User: The target is a MerR family transcriptional regulator from Hyphomicrobiales, possibly just one domain of it, and the binder is a 120-residue nanobody.

Target: MRIGEVARRSGLSRDTIRFYERNGLIASGASQDSTNSYRVFEEEIFERLRMIDEAQKAGFTISELRFFLRQIERPVDQEFDMDEFLSRKIQEVEVNIERANRFLETLRATRDALAGKT

Starting nanobody: QVQLQESGGGLVQAGGSLRLSCAASGSISNIVARGWYRQAPGKQRELLASIFYFGSTRYADSVKDRFTISRDNAKNTVYLQINSLKPEDTAVYYCNSIDFGGRGSTEDYWGQGTQVTVSS

Folding the sequences together gives this model.
Amino acid sequence: MRIGEVARRSGLSRDTIRFYERNGLIASGASQDSTNSYRVFEEEIFERLRMIDEAQKAGFTISELRFFLRQIERPVDQEFDMDEFLSRKIQEVEVNIERANRFLETLRATRDALAGKT
Amino acid sequence: QVQLQESGGGLVQAGGSLRLSCAASGSISNIVARGWYRQAPGKQRELLASIFYFGSTRYADSVKDRFTISRDNAKNTVYLQINSLKPEDTAVYYCNSIDFGGRGSTEDYWGQGTQVTVSS
Repeated sequence: MRIGEVARRSGLSRDTIRFYERNGLIASGASQDSTNSYRVFEEEIFERLRMIDEAQKAGFTISELRFFLRQIERPVDQEFDMDEFLSRKIQEVEVNIERANRFLETLRATRDALAGKT
Repeated sequence: QVQLQESGGGLVQAGGSLRLSCAASGSISNIVARGWYRQAPGKQRELLASIFYFGSTRYADSVKDRFTISRDNAKNTVYLQINSLKPEDTAVYYCNSIDFGGRGSTEDYWGQGTQVTVSS
């Protein structure tokens, strides 16, 4: 699947997809066409792109997300500690959720107040 | 609730290959990760490979060059390709699913297992 199809189906721009690849968040294969070199993506890419996009919108930096993905992919018998990193990121996301909920309440109350004026 | 059904086990000669399958049914939209474990007689169950919903995979060092986890989301099925089999790979192989349990918790689901027997 070429980058244009990936962009169309994911709703992300081609530049965003290339940016993720340059930063090591996704990978592509080489084309089988020896006269034309282009990137080929597997069907499984879409859930990964969705997760990356959601994480960025939730406040993850590219570096944090790259670190997270690399640590998850370590062999299970290798020692590593993600508890401090994950706890900190969970707390940051919880704060962002609380802020978003408070503003959502404001928007709903405003709409109701405006609708009640006849 | 998730129900898991393994298949693809059997008797194989050393150096051979098998592809194990694990079909999931029920409330499968909440899966965080799927995995394969094995348990030989008299030994503890060991994790071999995992695949997360976002496509990242993990492997035990002892099998990473011989085993490959993959999935087909359209069939709600996870596979374990097990190559270059040795007699010490003889075990019951279990698939596992870790689901979002609600309120920040997780729930584990297990298949019944499929026997793999490797003869010399």

How does the nanobody sit?

Advisor: All structures and binding outcomes here come from computational prediction, not measurement. Numbering is sequential along each chain, with no antibody scheme.

CDR2 makes most of the contacts. Its Phe52, Tyr53 and Phe54 cover a hydrophobic patch formed by the target's helical residues Met51, Phe68, Leu69 and Ile72. The binder's Ser56 hydrogen-bonds to target Arg48 and Glu73, while its Arg58 and Tyr59 reach the target loop around Val76. From the framework, Leu47 and Asp61 meet that same loop, and Arg71 and Asn73 engage target Glu47.

User: Call the best nanobody at any point the parent sequence. The first round is S56E, replacing the serine that bonds to target Arg48 and Glu73. Would it strengthen the grip?

Advisor: No, the predicted grip is much weaker, and no reliable pose emerges. Glutamate might pair with target Arg48, but it probably crowds the site and repels target Glu73.

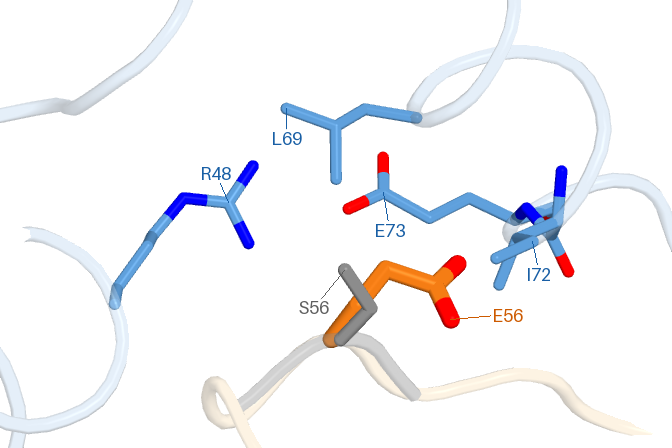
S56E overlaid on the parent's pose near target Arg48 and Glu73, with the old side chain gray, the new one orange and target residues blue. The close-ups each come from a single predicted structure, whose polar contacts are dashed; the description keeps to bonds found in a majority of the models.

User: The binder's Phe54 rests on target Met51, Phe68, Leu69 and Ile72. Is F54L a gain-of-affinity substitution?

Advisor: No, predicted affinity drops sharply, and the placement becomes uncertain. Leucine is hydrophobic too, but it likely cannot cover the patch as a broad, flat ring does.

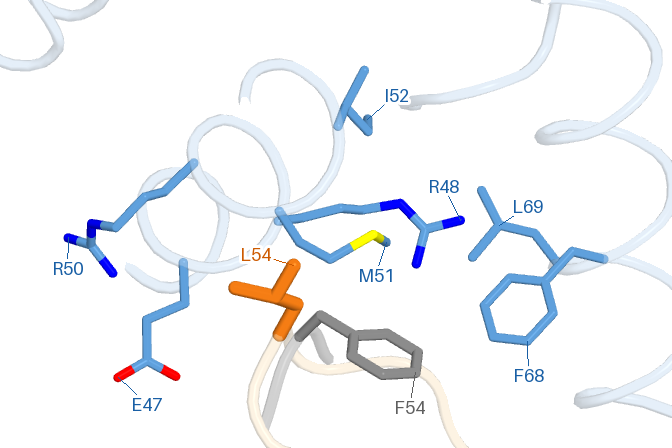
F54L overlaid on the parent's pose, with target Met51, Phe68 and Leu69.

User: F54Q+S56Y replaces both that ring and the serine beside target Arg48 and Glu73. Should it be considered a downgrade from the parent sequence?

Advisor: Yes, a large predicted downgrade, with no dependable pose. Glutamine brings a polar amide to a greasy surface, and tyrosine may be too bulky for the serine's place. Either or both could be responsible.

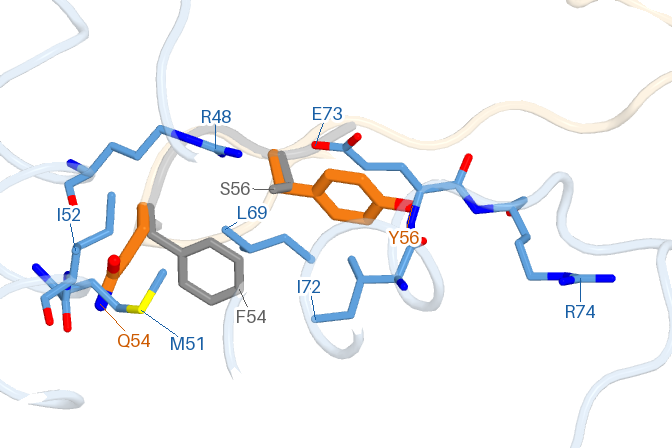
F54Q+S56Y overlaid on the parent's pose, with target Arg48, Met51, Ile72 and Glu73.

User: The binder's Tyr53 lies against target Met51. True or false: Y53W changes binding very little.

Advisor: False; predicted binding improves. Trp53 keeps target Met51 and adds packing against target Glu47 and Arg50, although the binder's Asp61 stops packing on target Asp77. The larger ring probably covers more of the helix, including the carbon stems of those charged side chains. Y53W joins the parent sequence.

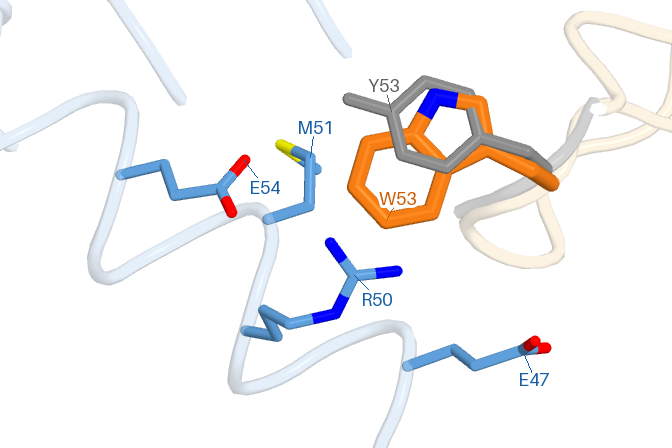
Y53W beside target Glu47, Arg50, Met51 and Glu54.

User: Next door, the binder's Phe52 packs against target Ile72. Is the F52W variant predicted to bind more strongly?

Advisor: No, it appears to bind far more weakly, and it finds no convincing position. The space beside target Ile72 may fit a single ring but not tryptophan's fused pair.

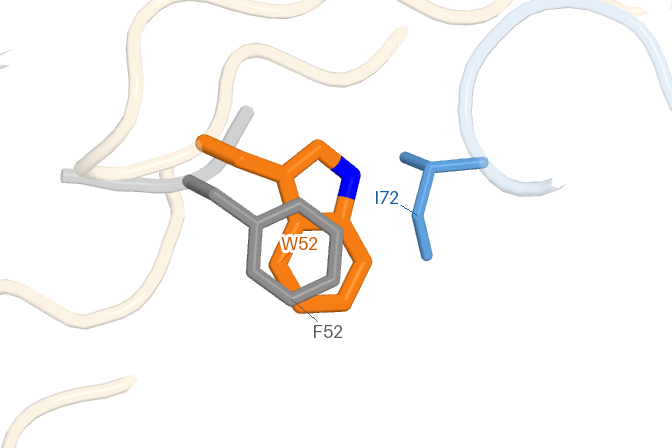
F52W beside target Ile72.

User: The binder's Arg58 hydrogen-bonds to the backbone of target Ile72 and packs against Ile72, Glu73 and Val76. Is R58Q something I'd regret ordering, binding-wise?

Advisor: Probably; predicted binding gets much worse, and the complex is poorly defined. Glutamine can donate hydrogen bonds, but it is shorter and neutral. Arginine's reach and charge likely suit this acidic stretch of the target.

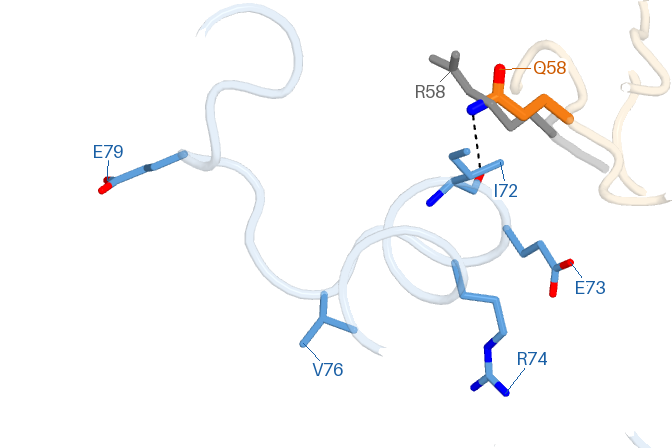
R58Q with target Ile72, Glu73, Val76 and Glu79.

User: In the parent sequence, Phe54 covers the hydrophobic patch and its backbone also bonds to target Arg48. Would F54E tighten the hold?

Advisor: No, the modelled hold loosens greatly, leaving no trustworthy pose. Burying a carboxylate against target Met51, Phe68 and Leu69 would be costly, and nearby Arg48 apparently does not compensate.

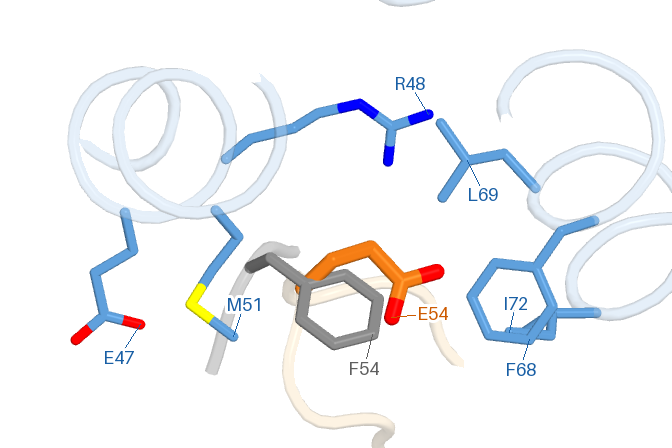
F54E with target Arg48, Met51, Phe68 and Leu69.

User: F54Q+T57H changes that same ring along with the binder's Thr57, which only grazes target Ile72 and Glu73. Does the pair gain affinity?

Advisor: No, computed affinity falls steeply, and the docking is unresolved. Losing the ring could be enough, given the single changes at 54, so this says little about histidine at 57.

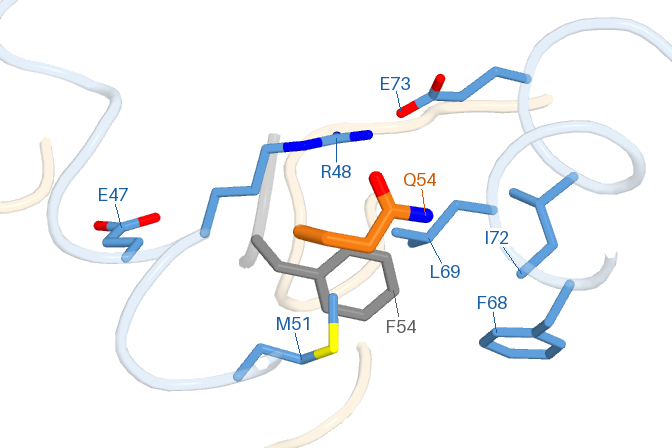
The F54Q change with target Met51, Phe68, Leu69 and Ile72.

User: R58Y replaces the arginine that bonds to the target's Ile72 backbone and lies along Glu73 and Val76. Would that count as a downgrade?

Advisor: Yes, a severe one in the prediction, with no settled pose. Tyrosine offers bulk and a hydroxyl but, like glutamine, no positive charge. The site seems to need arginine's flexible reach and charged tip more than it needs size.

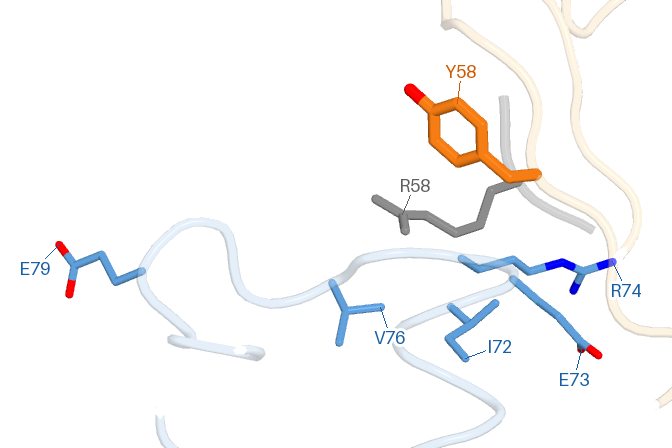
R58Y with target Ile72, Glu73, Arg74 and Val76.

User: The binder's Gly55 just brushes target Arg48, and its Tyr59 makes a backbone-to-backbone hydrogen bond with target Val76. True or false: G55A+Y59D leaves binding much the same.

Advisor: False; predicted binding deteriorates greatly. Ala55 only skims target Glu44 and Arg48, and Asp59 has no lasting contact. The binder's Leu47 and Arg58 also lose target Val76, and its Asp61 loses target Pro75.

The target loop seems to come away. Aspartate may be unwelcome near its acidic residues, or alanine may strain a CDR2 turn that needs glycine. This round cannot separate the two.

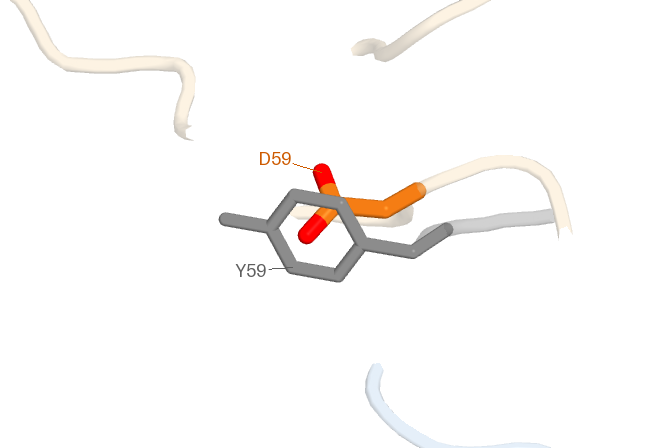
The Y59D change, with no target residue close enough to draw.

User: F54N+S56D replaces the ring on the hydrophobic patch and the serine that bonds to target Arg48 and touches Glu73. Is stronger binding predicted?

Advisor: No, it appears much weaker, and no clear arrangement emerges. Asparagine would leave the patch poorly covered, while aspartate would bring negative charge toward target Glu73. Their shares of the loss are unknown.

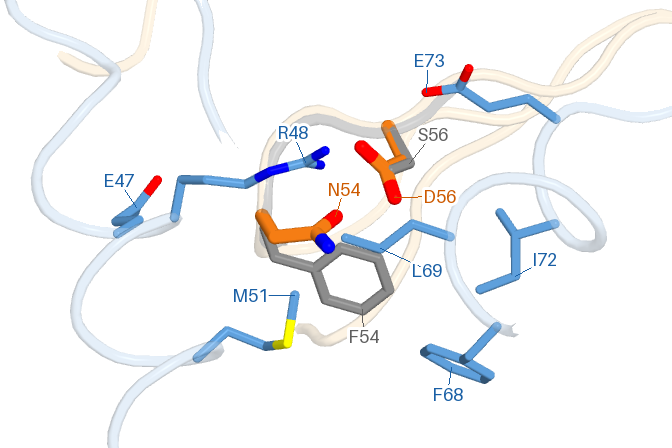
F54N+S56D overlaid on the parent's pose, with target Arg48, Met51, Phe68 and Glu73.

User: F54I puts a branched hydrophobe in place of the ring on target Met51, Phe68, Leu69 and Ile72. Would I regret ordering it?

Advisor: Probably; expected binding is far worse, and the pose is unreliable. Together with leucine, this suggests that hydrophobicity is not enough and the patch needs an aromatic ring's size and shape.

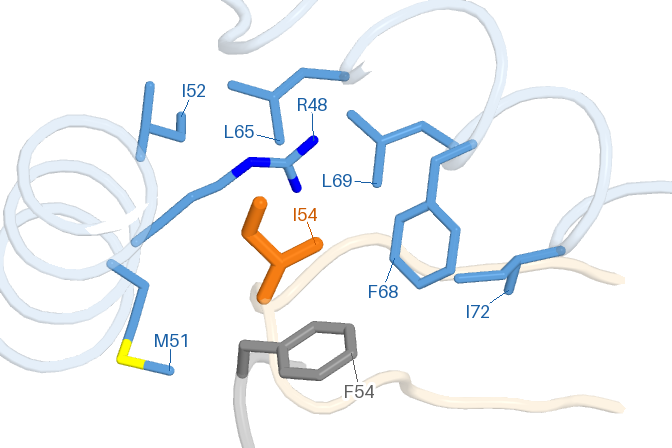
F54I with target Met51, Leu65, Phe68, Leu69 and Ile72.

User: F54S+R58F removes the ring from that patch and puts one where the arginine meets target Ile72, Glu73 and Val76. Would it strengthen the grip?

Advisor: No, the computed grip weakens drastically, with no credible pose. Serine covers little surface, and phenylalanine cannot supply arginine's hydrogen bond. Both positions have been sensitive to single changes, so both may contribute.

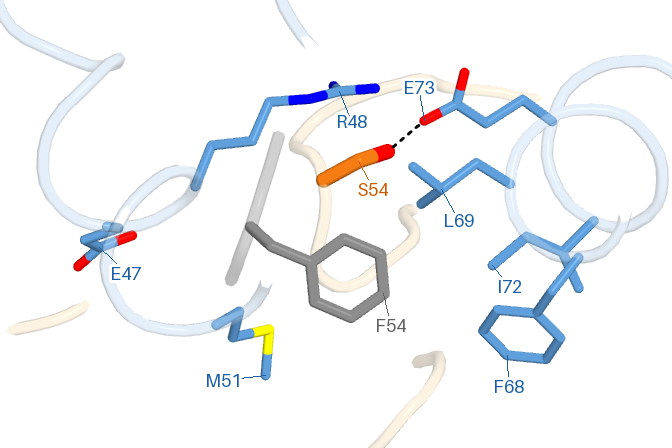
The F54S change with target Met51, Phe68, Leu69 and Ile72.

User: The binder's Thr57 makes only glancing contact with target Ile72 and Glu73. Is T57R a gain-of-affinity substitution?

Advisor: Yes, predicted affinity improves. Arg57 forms a salt bridge with target Glu44. Threonine was doing little at the interface, so the longer, positive side chain likely adds an interaction at little cost. The parent sequence now carries Y53W+T57R.

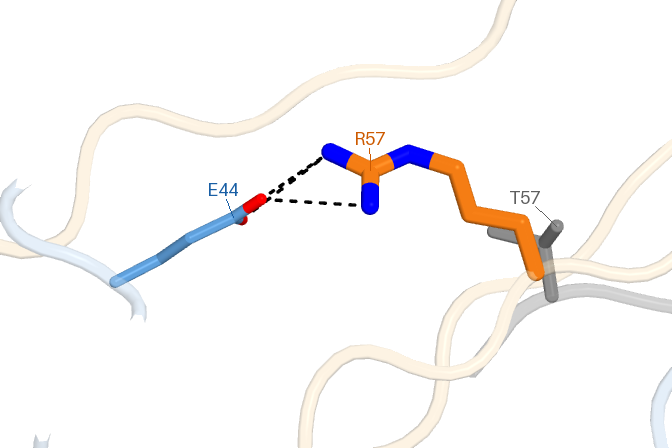
T57R with target Glu44.

User: F54W+G102P changes the phenylalanine on the hydrophobic patch and a CDR3 glycine with no persistent target contact. Should it be considered a downgrade?

Advisor: No, it is a predicted upgrade. Trp54 packs against target Met51, Phe68 and Leu69, though the Ile72 contact and the backbone bond to Arg48 drop out. Pro102 makes no lasting contact.

The contacts alone do not explain the gain. The larger aromatic may fill the patch better, or proline may stiffen CDR3, but neither change is tested alone. Both enter the parent sequence.

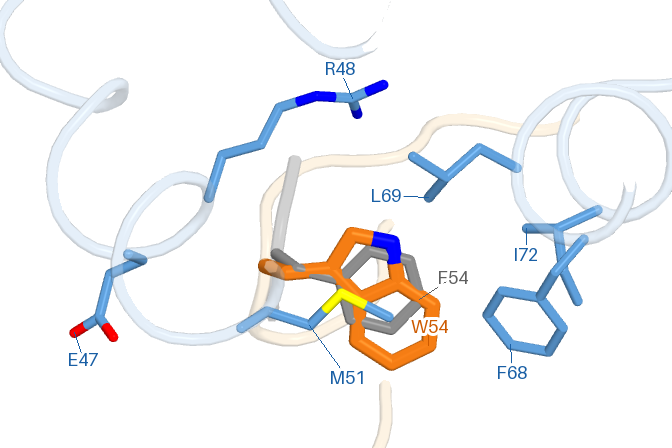
The F54W change with target Met51, Phe68, Leu69 and Ile72.

User: In this parent sequence, Ser56 hydrogen-bonds to both target Arg48 and Glu73. True or false: S56D alone changes binding very little.

Advisor: False; modelled binding deteriorates badly, and the placement is doubtful. Aspartate is shorter than glutamate but fares similarly. A hydroxyl can both donate and accept hydrogen bonds, whereas a carboxylate only accepts and probably repels target Glu73.

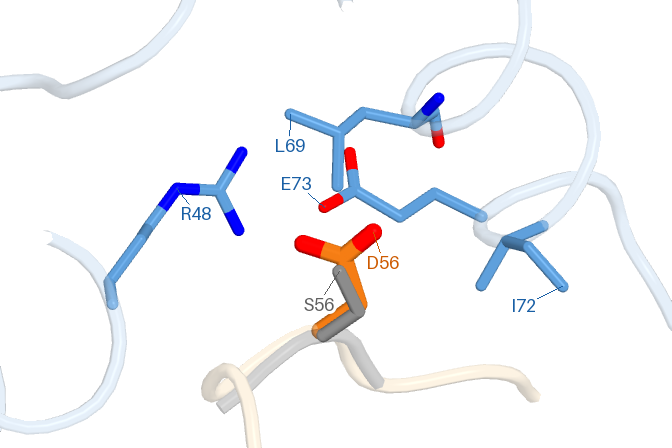
S56D overlaid on the parent's pose, with target Arg48, Leu69, Ile72 and Glu73.

User: Ser105, in the binder's CDR3, has no consistent contact with the target. Is the S105R variant predicted to bind more strongly?

Advisor: No, it appears comparable. Arg105 also finds no steady partner, and although the binder's Arg58 picks up packing against target Glu73, no benefit shows. Added charge seems to do little this far from the interface, so the parent sequence keeps Ser105.

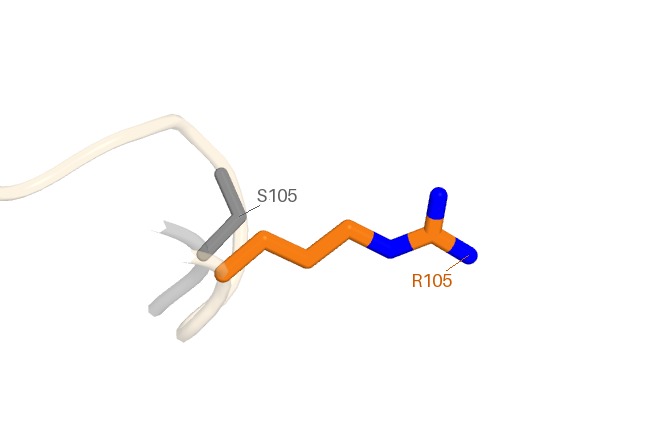
S105R, with no target residue near enough to draw.

User: S56R puts a positive charge in place of the serine bridging target Arg48 and Glu73. Is that an order I'd regret?

Advisor: Probably; predicted binding gets far worse, with no well-defined pose. Arginine could attract target Glu73, but it likely crowds the site and repels target Arg48. Since both charges fare badly here, the position seems to need something small and neutral.

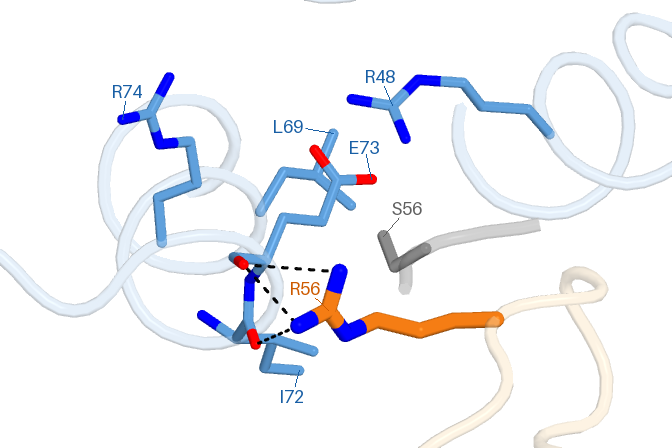
S56R overlaid on the parent's pose, with target Arg48, Ile72, Glu73 and Arg74.

User: Which design comes out best overall?

Advisor: The one carrying Y53W+F54W+T57R+G102P. It is predicted to bind far better than the starting nanobody, with moderate confidence in the interface.

Final nanobody: QVQLQESGGGLVQAGGSLRLSCAASGSISNIVARGWYRQAPGKQRELLASIFWWGSRRYADSVKDRFTISRDNAKNTVYLQINSLKPEDTAVYYCNSIDFGPRGSTEDYWGQGTQVTVSS

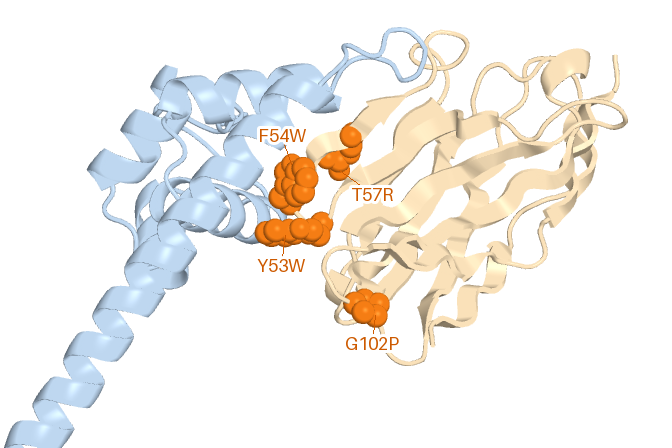
The whole final complex, with the target pale blue, the binder pale orange and the side chains that differ from the start as orange spheres.

User: So what does this target want from a binder?

Advisor: The predictions favor an interface carried by CDR2, with aromatic rings on the target's hydrophobic patch. That means phenylalanine at 52 against target Ile72, tryptophan at 53 against Arg50 and Met51, and a large aromatic at 54 against Met51, Phe68 and Leu69. Tryptophan at 54 is supported only alongside the binder's Pro102.

Around those rings, they favor serine at 56 between target Arg48 and Glu73, and arginine at 57 to reach target Glu44. Arginine at 58 bonds to the target's Ile72 backbone and, in the final design, forms a salt bridge with target Glu79. The binder's Leu47 and the backbone of its Tyr59 hold target Val76.

The predictions argue against tryptophan at 52, aliphatic or polar side chains at 54, charge or bulk at 56, replacing arginine at 58, and the G55A+Y59D pair. Added positive charge looks useful where an acidic target residue is within reach and no like charge stands beside it.